Nanobody replacements at the surface of UPF0122 protein KBH84_02965

The starting design is a nanobody that rests all three of its CDR loops on the UPF0122 protein KBH84_02965 from Proteocatella. Every structure and outcome here is computed, so binding is predicted rather than measured.

Target, possibly one domain of the protein: MEIDKFVHLNKLFILYKNLLTEKQSTILEYYFGEDLSLGEISDEMSVSRQAVFDTIKRCEGILFDYESKLGLFRKETEENQKLEKIMSILDEISKDYNLKDDRIDVIRDICKELSE

Starting nanobody: QVQLQESGGGLVQAGGSLRVSCAASGRTSSILVTAWFRQAPGKEREFLAAMSRRGRTYYGDSVRGRFTISRDYAKNSVDLQLDGLRPEDTAVYYCAAMDVAGLDRDPSYYAYWGQGTQVTVSS

Here is the predicted structure of the unmutated complex.
Amino acid sequence: MEIDKFVHLNKLFILYKNLLTEKQSTILEYYFGEDLSLGEISDEMSVSRQAVFDTIKRCEGILFDYESKLGLFRKETEENQKLEKIMSILDEISKDYNLKDDRIDVIRDICKELSE
Amino acid sequence: QVQLQESGGGLVQAGGSLRVSCAASGRTSSILVTAWFRQAPGKEREFLAAMSRRGRTYYGDSVRGRFTISRDYAKNSVDLQLDGLRPEDTAVYYCAAMDVAGLDRDPSYYAYWGQGTQVTVSS
């Protein structure tokens, strides 16, 4: 499985956007939210194409640096994988023993809440 | 590190067609825009077409209607179909890639370049 850079950075942006300046966050909202050209973002922000390009490149570096130091995306990914495994095992046990217990549904709800 | 390799160039008679292909290797997940340029002898490099990661296309004015950029999922390549070729289309055709998702015709934004493939159109 290989995530393209755009998708990966968008996930980092969601996690870390409150650590960016307002200008940086606004440019990245246009960049990630729509399939806009550099010229289109430039027009929306009233800055040059070069300024838009430079801001995106700088923010990419900043977001990767935050993730290298804080690891929030990796931690979330690892936790979600464990929760999926728990739910899978719970489903297997429920099926193998034909269990109809409301506590199983409570556990599933907790796992789903934590994976969000 | 991204490497781009063009193929499909050659000699063709005026009015003919060619398909040039761009294959990428290395860290291809970093490629967010792929574009085609060309350079004829004694001329500046000319933008032909670009394709975004979502398939949005952007064409240069001089080639609109004759050239078509597309993604070949079987070959995992970005191709440029060259139709209605004229002697003035004779040039080296270059594949380029950008690691920022904004479409642009300015070659200075493209970080990765292939070595080029020669297209020669005889009269």

Residues are numbered sequentially along each chain, without an antibody numbering scheme. CDR1 lies near the target's N-terminus, while CDR2 reaches target Asp4, Phe6, Asp35 and Glu40. In CDR3, Asp99 pairs with target Lys5 and Lys57, and Val100 and Ala101 meet a largely nonpolar patch formed by target Phe6, Tyr31, Phe53 and Ile56. Farther along, Asp104 and Tyr109 contact target Leu38 and Arg49. All replacements are in the nanobody, and each variant is built on and compared with the baseline, the best design up to that point.

Variant 1. With p.Ser108Lys in CDR3, computed binding goes up. Ser108 makes no lasting contact with the target, whereas lysine donates a hydrogen bond to target Gln50. The longer side chain probably bridges a gap that serine cannot span. This variant becomes the baseline.

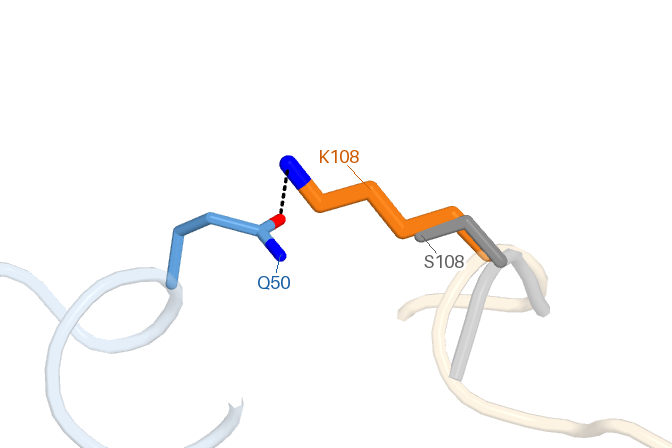
The p.Ser108Lys site beside target Gln50, with the old side chain gray, the new one orange and target residues blue. In every panel, a dashed line is a polar contact in that particular model; the text goes by what most predictions agree on, which may be fewer bonds.

Variant 2. The CDR1 replacement p.Thr28Ile leaves predicted binding about the same. Neither threonine nor isoleucine touches the target consistently, so the added hydrophobic surface seems to have nothing to cover. The baseline keeps Thr28.

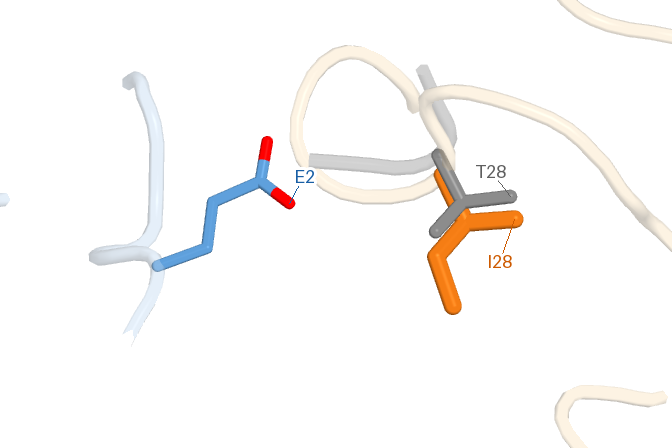
The p.Thr28Ile site, shown with target Glu2.

Variant 3. With p.Tyr109Ile in CDR3, the design ranks far lower. Tyr109 lies against target Leu38, Arg49, Gln50 and Phe53 and hydrogen-bonds to the Gln50 backbone. With isoleucine, the nanobody can no longer be placed reliably on the target. A short, branched side chain probably cannot cover the surface that a flat ring does, and Tyr109 stays.

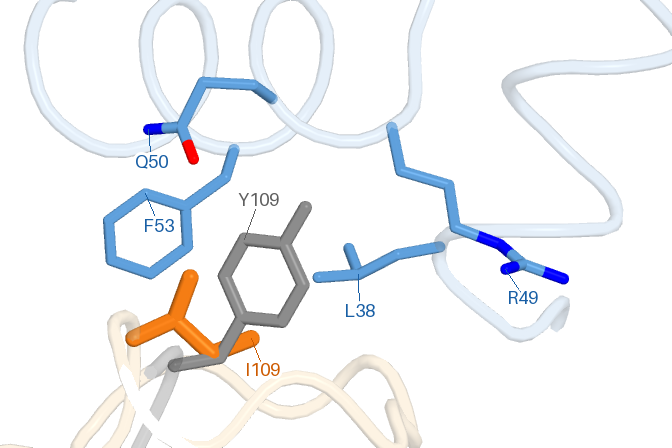
The p.Tyr109Ile site among target Leu38, Arg49, Gln50 and Phe53.

Variant 4. The CDR3 pair p.Leu103Ala and p.Tyr109Phe makes predicted binding stronger. Phe109 gives up the hydrogen bond but keeps the ring's packing, which suggests that the hydroxyl is dispensable. Ala103 loses leucine's contact with target Ser37 and retains a main-chain hydrogen bond with target Leu38. Elsewhere, binder Tyr58 now meets Ser37 and Asp104 gains packing against target Arg49, while Arg56 loses its packing against target Asp35. The smaller residue at 103 may let its neighbors settle closer, although the two effects cannot be separated. Both replacements enter the baseline.

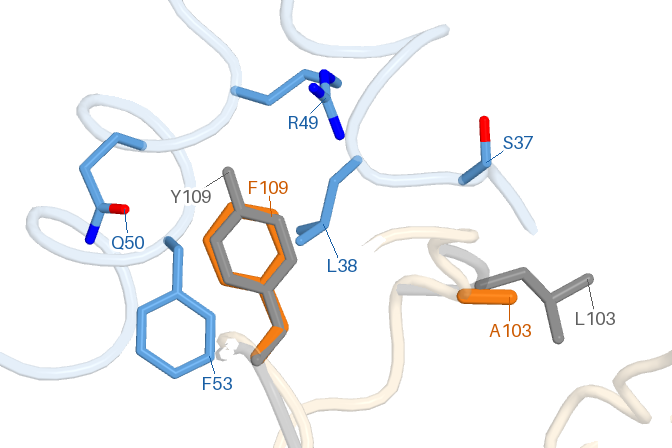
The p.Leu103Ala and p.Tyr109Phe sites with target Ser37, Leu38, Arg49, Gln50 and Phe53.

Variant 5. Combining p.Gly102Arg, p.Asp104Leu and p.Phe109Tyr in CDR3 sends computed binding sharply down. No dependable binding pose emerges. In the baseline, Gly102 just grazes target Tyr31 and the Leu36 to Leu38 stretch, where arginine may be too large. Leucine at 104 cannot keep the salt bridge to target Arg49. These are likelier causes than tyrosine at 109, which earlier baselines accommodate, but none is isolated and none is kept.

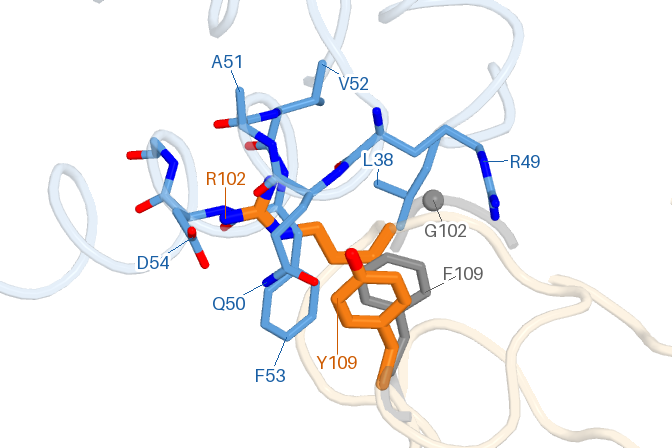
The p.Phe109Tyr and p.Gly102Arg sites, overlaid on the baseline pose near target Leu38, Arg49, Gln50 and Phe53.

Variant 6. Predicted binding is much weaker with p.Ala101Val in CDR3. Ala101 nestles against target Phe6 and Tyr31, and its backbone hydrogen-bonds to Tyr31. Valine loses these contacts and touches target Ile56 instead. Binder Val100 also leaves Tyr31, Met98 leaves target Phe53, and Asp99 loses its salt bridge to target Lys5. New contacts from binder Ser30 and Arg54 do not compensate. The branched side chain appears to push the loop out of a tight site, so Ala101 stays.

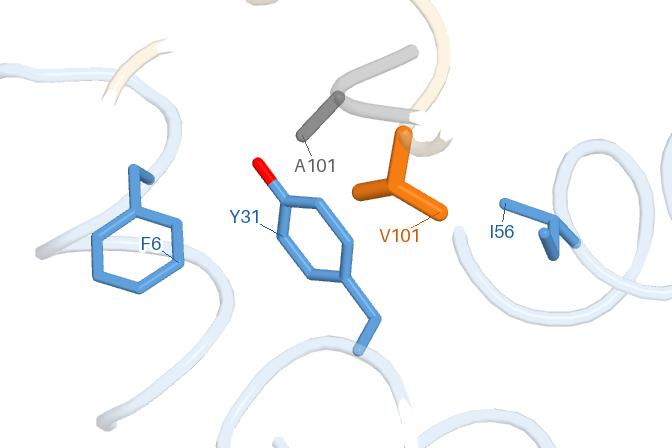
The p.Ala101Val site with target Phe6, Tyr31 and Ile56.

Variant 7. The design carrying p.Tyr58Asp in CDR2 and p.Ala103Pro in CDR3 ranks much lower. Its position on the target is uncertain. Aspartate removes the ring that rests on target Ser37 and may bring negative charge near target Asp35 and Glu40. Proline has no backbone NH and restricts the loop's shape, which could disrupt the main-chain bond to target Leu38. Either could be responsible, and both are dropped.

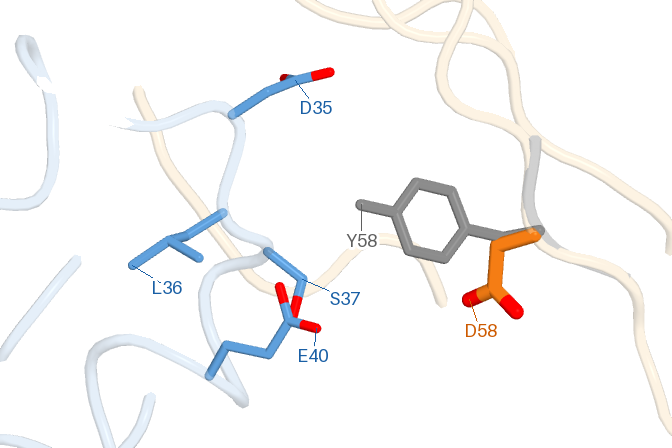
The p.Tyr58Asp site, overlaid on the baseline pose beside target Asp35, Leu36, Ser37 and Glu40.

Variant 8. On its own, p.Asp104Gly in CDR3 brings computed binding far down. Asp104 lies against target Leu38 and Arg49 and forms a salt bridge with the arginine. Glycine offers neither charge nor side-chain surface, and it may loosen the loop. The absence of a reliable pose suggests that Asp104 is an anchor, and the baseline retains it.

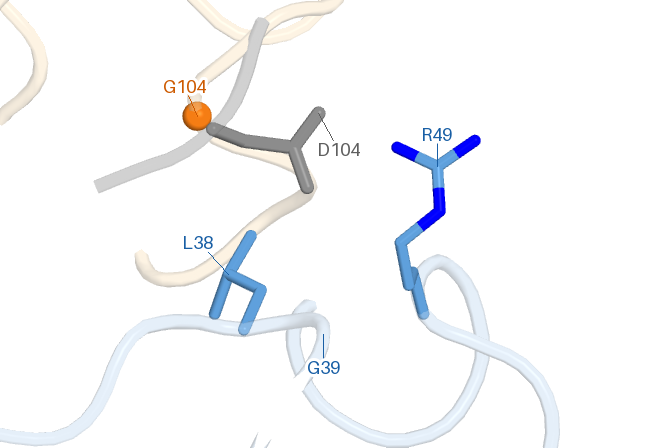
The p.Asp104Gly site, overlaid on the baseline pose with target Leu38, Gly39 and Arg49.

Variant 9. With p.Ser52Met in CDR2, predicted binding is weaker. Ser52 hydrogen-bonds to target Asp35, while methionine only packs against Asp35 and Leu36. A carboxylate is probably better served by a hydrogen-bond donor than by a nonpolar cover, even one with more surface. The baseline is unchanged.

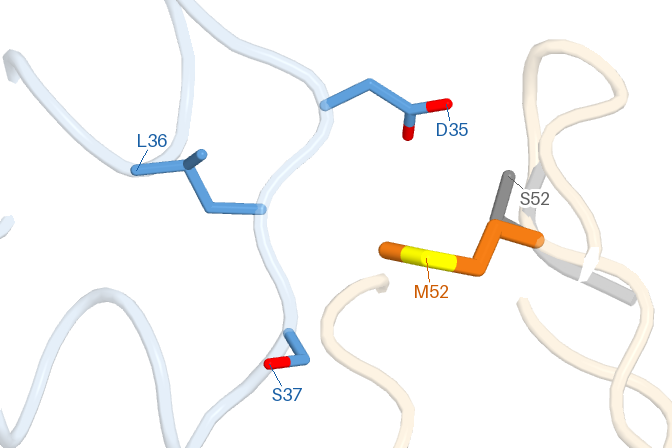
The p.Ser52Met site beside target Asp35, Leu36 and Ser37.

Variant 10. Together, p.Ser52Tyr in CDR2 and p.Ala101Val and p.Lys108Pro in CDR3 rank far lower. The complex has no trustworthy arrangement. Val101 is already very costly alone and could be explanation enough. In addition, tyrosine may be too long to reproduce serine's bond to target Asp35, and proline cannot supply lysine's bond to target Gln50. None is carried forward.

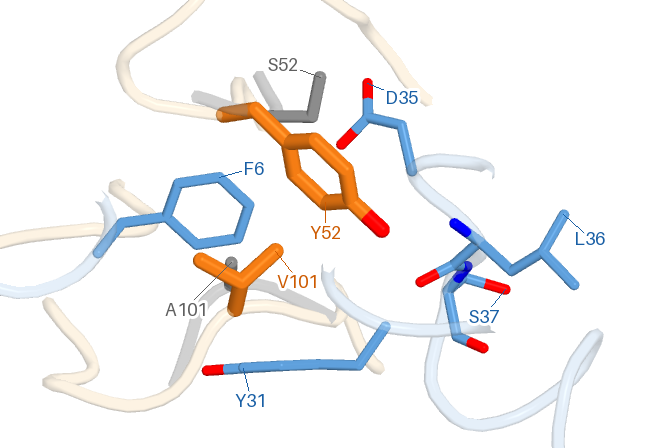
The p.Ala101Val and p.Ser52Tyr sites with target Phe6, Tyr31, Asp35, Leu36 and Ser37.

Variant 11. With p.Arg56Asp in CDR2 and p.Ala103Pro and p.Phe109Tyr in CDR3, computed binding goes down steeply. The docking geometry is left unresolved. Baseline Arg56 hydrogen-bonds to the backbone of target Asp35 and forms a salt bridge with target Glu40, so aspartate would likely turn attraction into repulsion. Proline again threatens the main-chain bond to target Leu38. The individual costs are unknown, and the baseline stands.

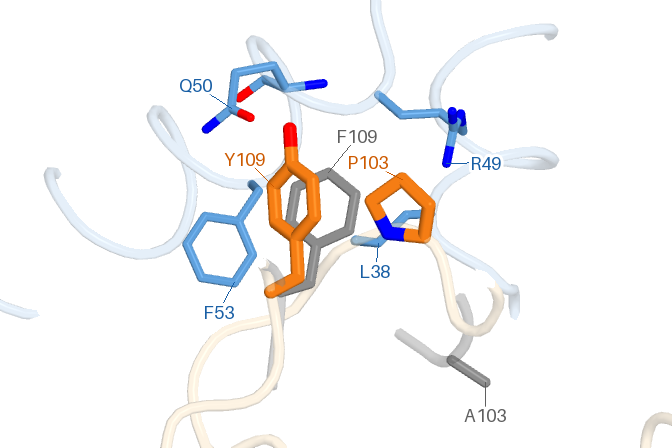
The p.Phe109Tyr and p.Ala103Pro sites, overlaid on the baseline pose with target Leu38, Arg49, Gln50 and Phe53.

Variant 12. The CDR3 replacement p.Phe109Asp makes predicted binding far weaker. Although target Arg49 is nearby as a possible partner for the acid, no convincing pose results. Aspartate cannot reproduce the ring's packing across target Leu38, Arg49, Gln50 and Phe53. Taken with the isoleucine result, this points to a need for a broad aromatic face. Phe109 stays.

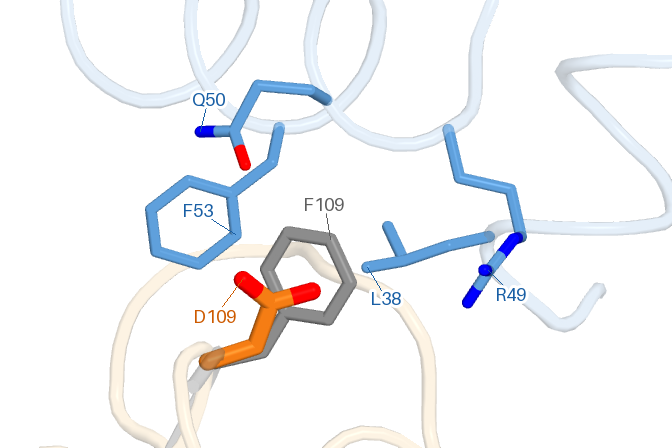
The p.Phe109Asp site, overlaid on the baseline pose among target Leu38, Arg49, Gln50 and Phe53.

Variant 13. With p.Ser52Asn in CDR2, the design ranks about level with the baseline. Asparagine preserves the hydrogen bond to target Asp35 that methionine loses. Either small polar donor seems to serve, and with no clear gain the baseline keeps Ser52.

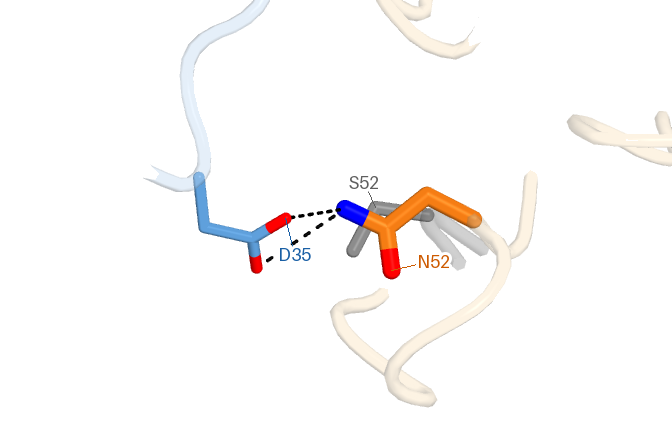
The p.Ser52Asn site beside target Asp35.

Variant 14. Predicted binding is much weaker with p.Arg56Val in CDR2 and p.Ala101Thr and p.Lys108His in CDR3. Thr101 retains alanine's contacts with target Phe6 and Tyr31, and His108 still hydrogen-bonds to target Gln50. Val56, however, gives up the links to target Asp35 and Glu40, and binder Arg53 comes away from Phe6. Losing Arg56 is the most visible explanation, though strain from the branched threonine cannot be excluded. All three are set aside.

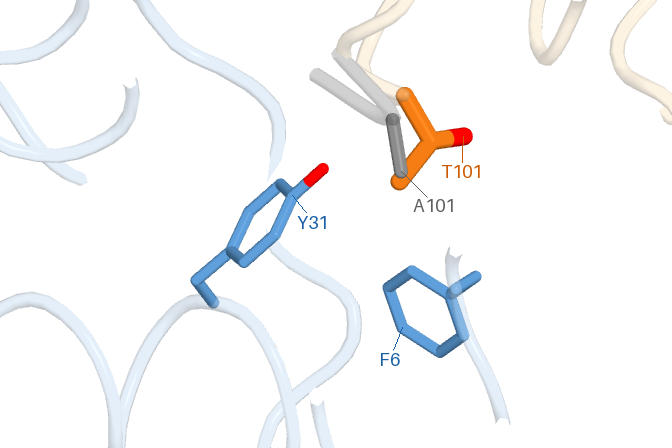
The p.Ala101Thr site with target Phe6 and Tyr31.

Variant 15. The CDR3 pair p.Ala103Pro and p.Ala111Asp ranks far lower. The nanobody again lacks a well-defined placement. Ala111 has no persistent target contact, so suspicion falls on proline disturbing the backbone bond to target Leu38. Each variant containing Pro103 fares poorly, but it never appears alone, and Asp111 could affect the loop indirectly. Neither is kept.

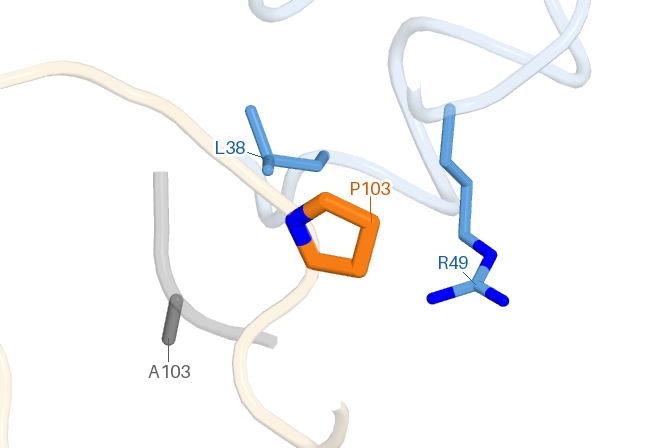
The p.Ala103Pro site, overlaid on the baseline pose near target Leu38 and Arg49.

Variant 16. With p.Ser29Trp in CDR1, p.Ser52Asn in CDR2 and p.Gly102Ala in CDR3, computed binding goes up. In the baseline, Ser29 only brushes target Ile3, Asp4 and Lys5. Tryptophan spreads over target Asp4, Lys5, His8 and Phe64, hydrogen-bonds to the backbone of Ile3 and Asp4, and makes a main-chain bond with Lys5. Binder Leu32 also gains contact with Asp4 and Lys5. Ala102 turns glycine's faint contact into packing against target Tyr31, Ser37 and Leu38, while Asn52 keeps the bond to target Asp35. Since Asn52 alone is neutral, the gain probably comes from Trp29, Ala102 or both. All three enter the baseline.

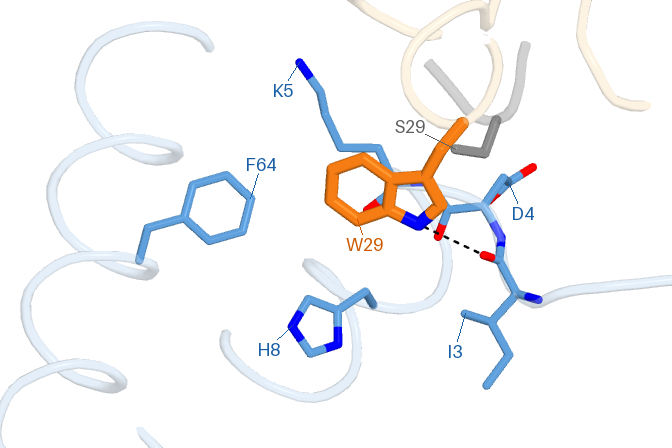
The p.Ser29Trp site with target Ile3, Asp4, Lys5, His8 and Phe64.

Variant 17. With p.Asp104Lys in CDR3, predicted binding is far weaker. No reliable pose is found. Lysine would put a positive charge where aspartate pairs with target Arg49. Glycine is also very costly here, so losing the acid may be sufficient even without repulsion. Asp104 stays.

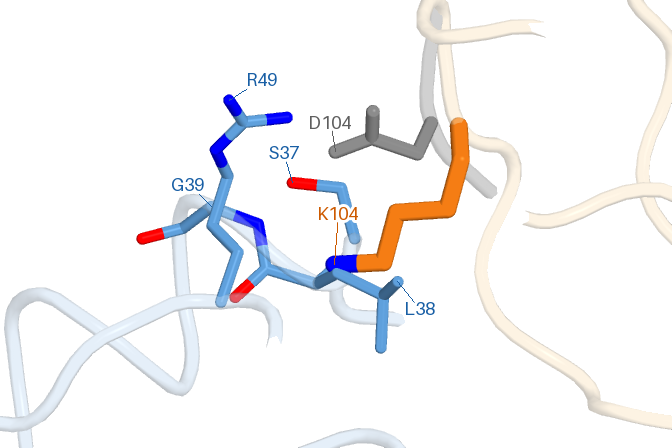
The p.Asp104Lys site, overlaid on the baseline pose with target Ser37, Leu38, Gly39 and Arg49.

The best design is variant 16, which carries p.Ser29Trp, p.Ser52Asn, p.Gly102Ala, p.Leu103Ala, p.Ser108Lys and p.Tyr109Phe. It ranks far higher than the starting design, and its interface is predicted with confidence.

Final nanobody: QVQLQESGGGLVQAGGSLRVSCAASGRTWSILVTAWFRQAPGKEREFLAAMNRRGRTYYGDSVRGRFTISRDYAKNSVDLQLDGLRPEDTAVYYCAAMDVAAADRDPKFYAYWGQGTQVTVSS

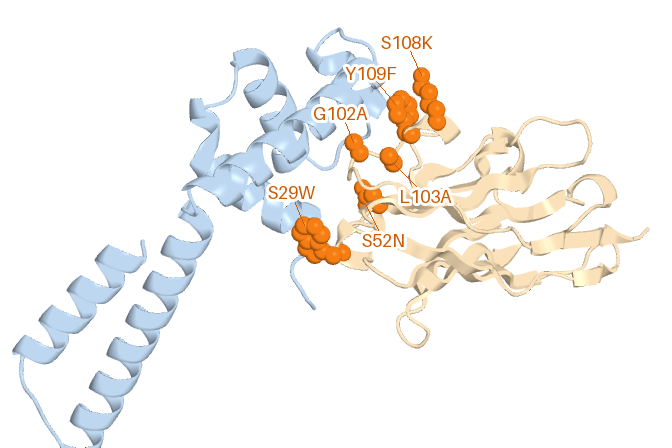
The whole final complex, with the target pale blue, the nanobody pale orange and side chains that differ from the start as orange spheres.

Against this target, the predictions favor a close-fitting CDR3 with an acid at 104 facing target Arg49 and an aromatic ring at 109 across target Leu38, Arg49, Gln50 and Phe53. They favor alanine at 101 against target Phe6 and Tyr31, and a long donor such as lysine at 108 for target Gln50. Alanines at 102 and 103 appear to suit the Ser37 to Leu38 stretch of the target, although both arrive with other replacements. Asp99 and Val100 contribute charge pairing and nonpolar packing, but neither is varied.

Outside CDR3, the predictions favor serine or asparagine at 52 to donate a hydrogen bond to target Asp35. Combined variants also support arginine at 56 for target Glu40 and tryptophan at 29 to cover the target's N-terminal segment. The clearest things to avoid are valine at 101, loss of the acid at 104, loss of the ring at 109 and methionine in place of the donor at 52. On less direct evidence, the predictions also disfavor proline at 103, a bulky residue at 102 and negative charge at 56 or 58.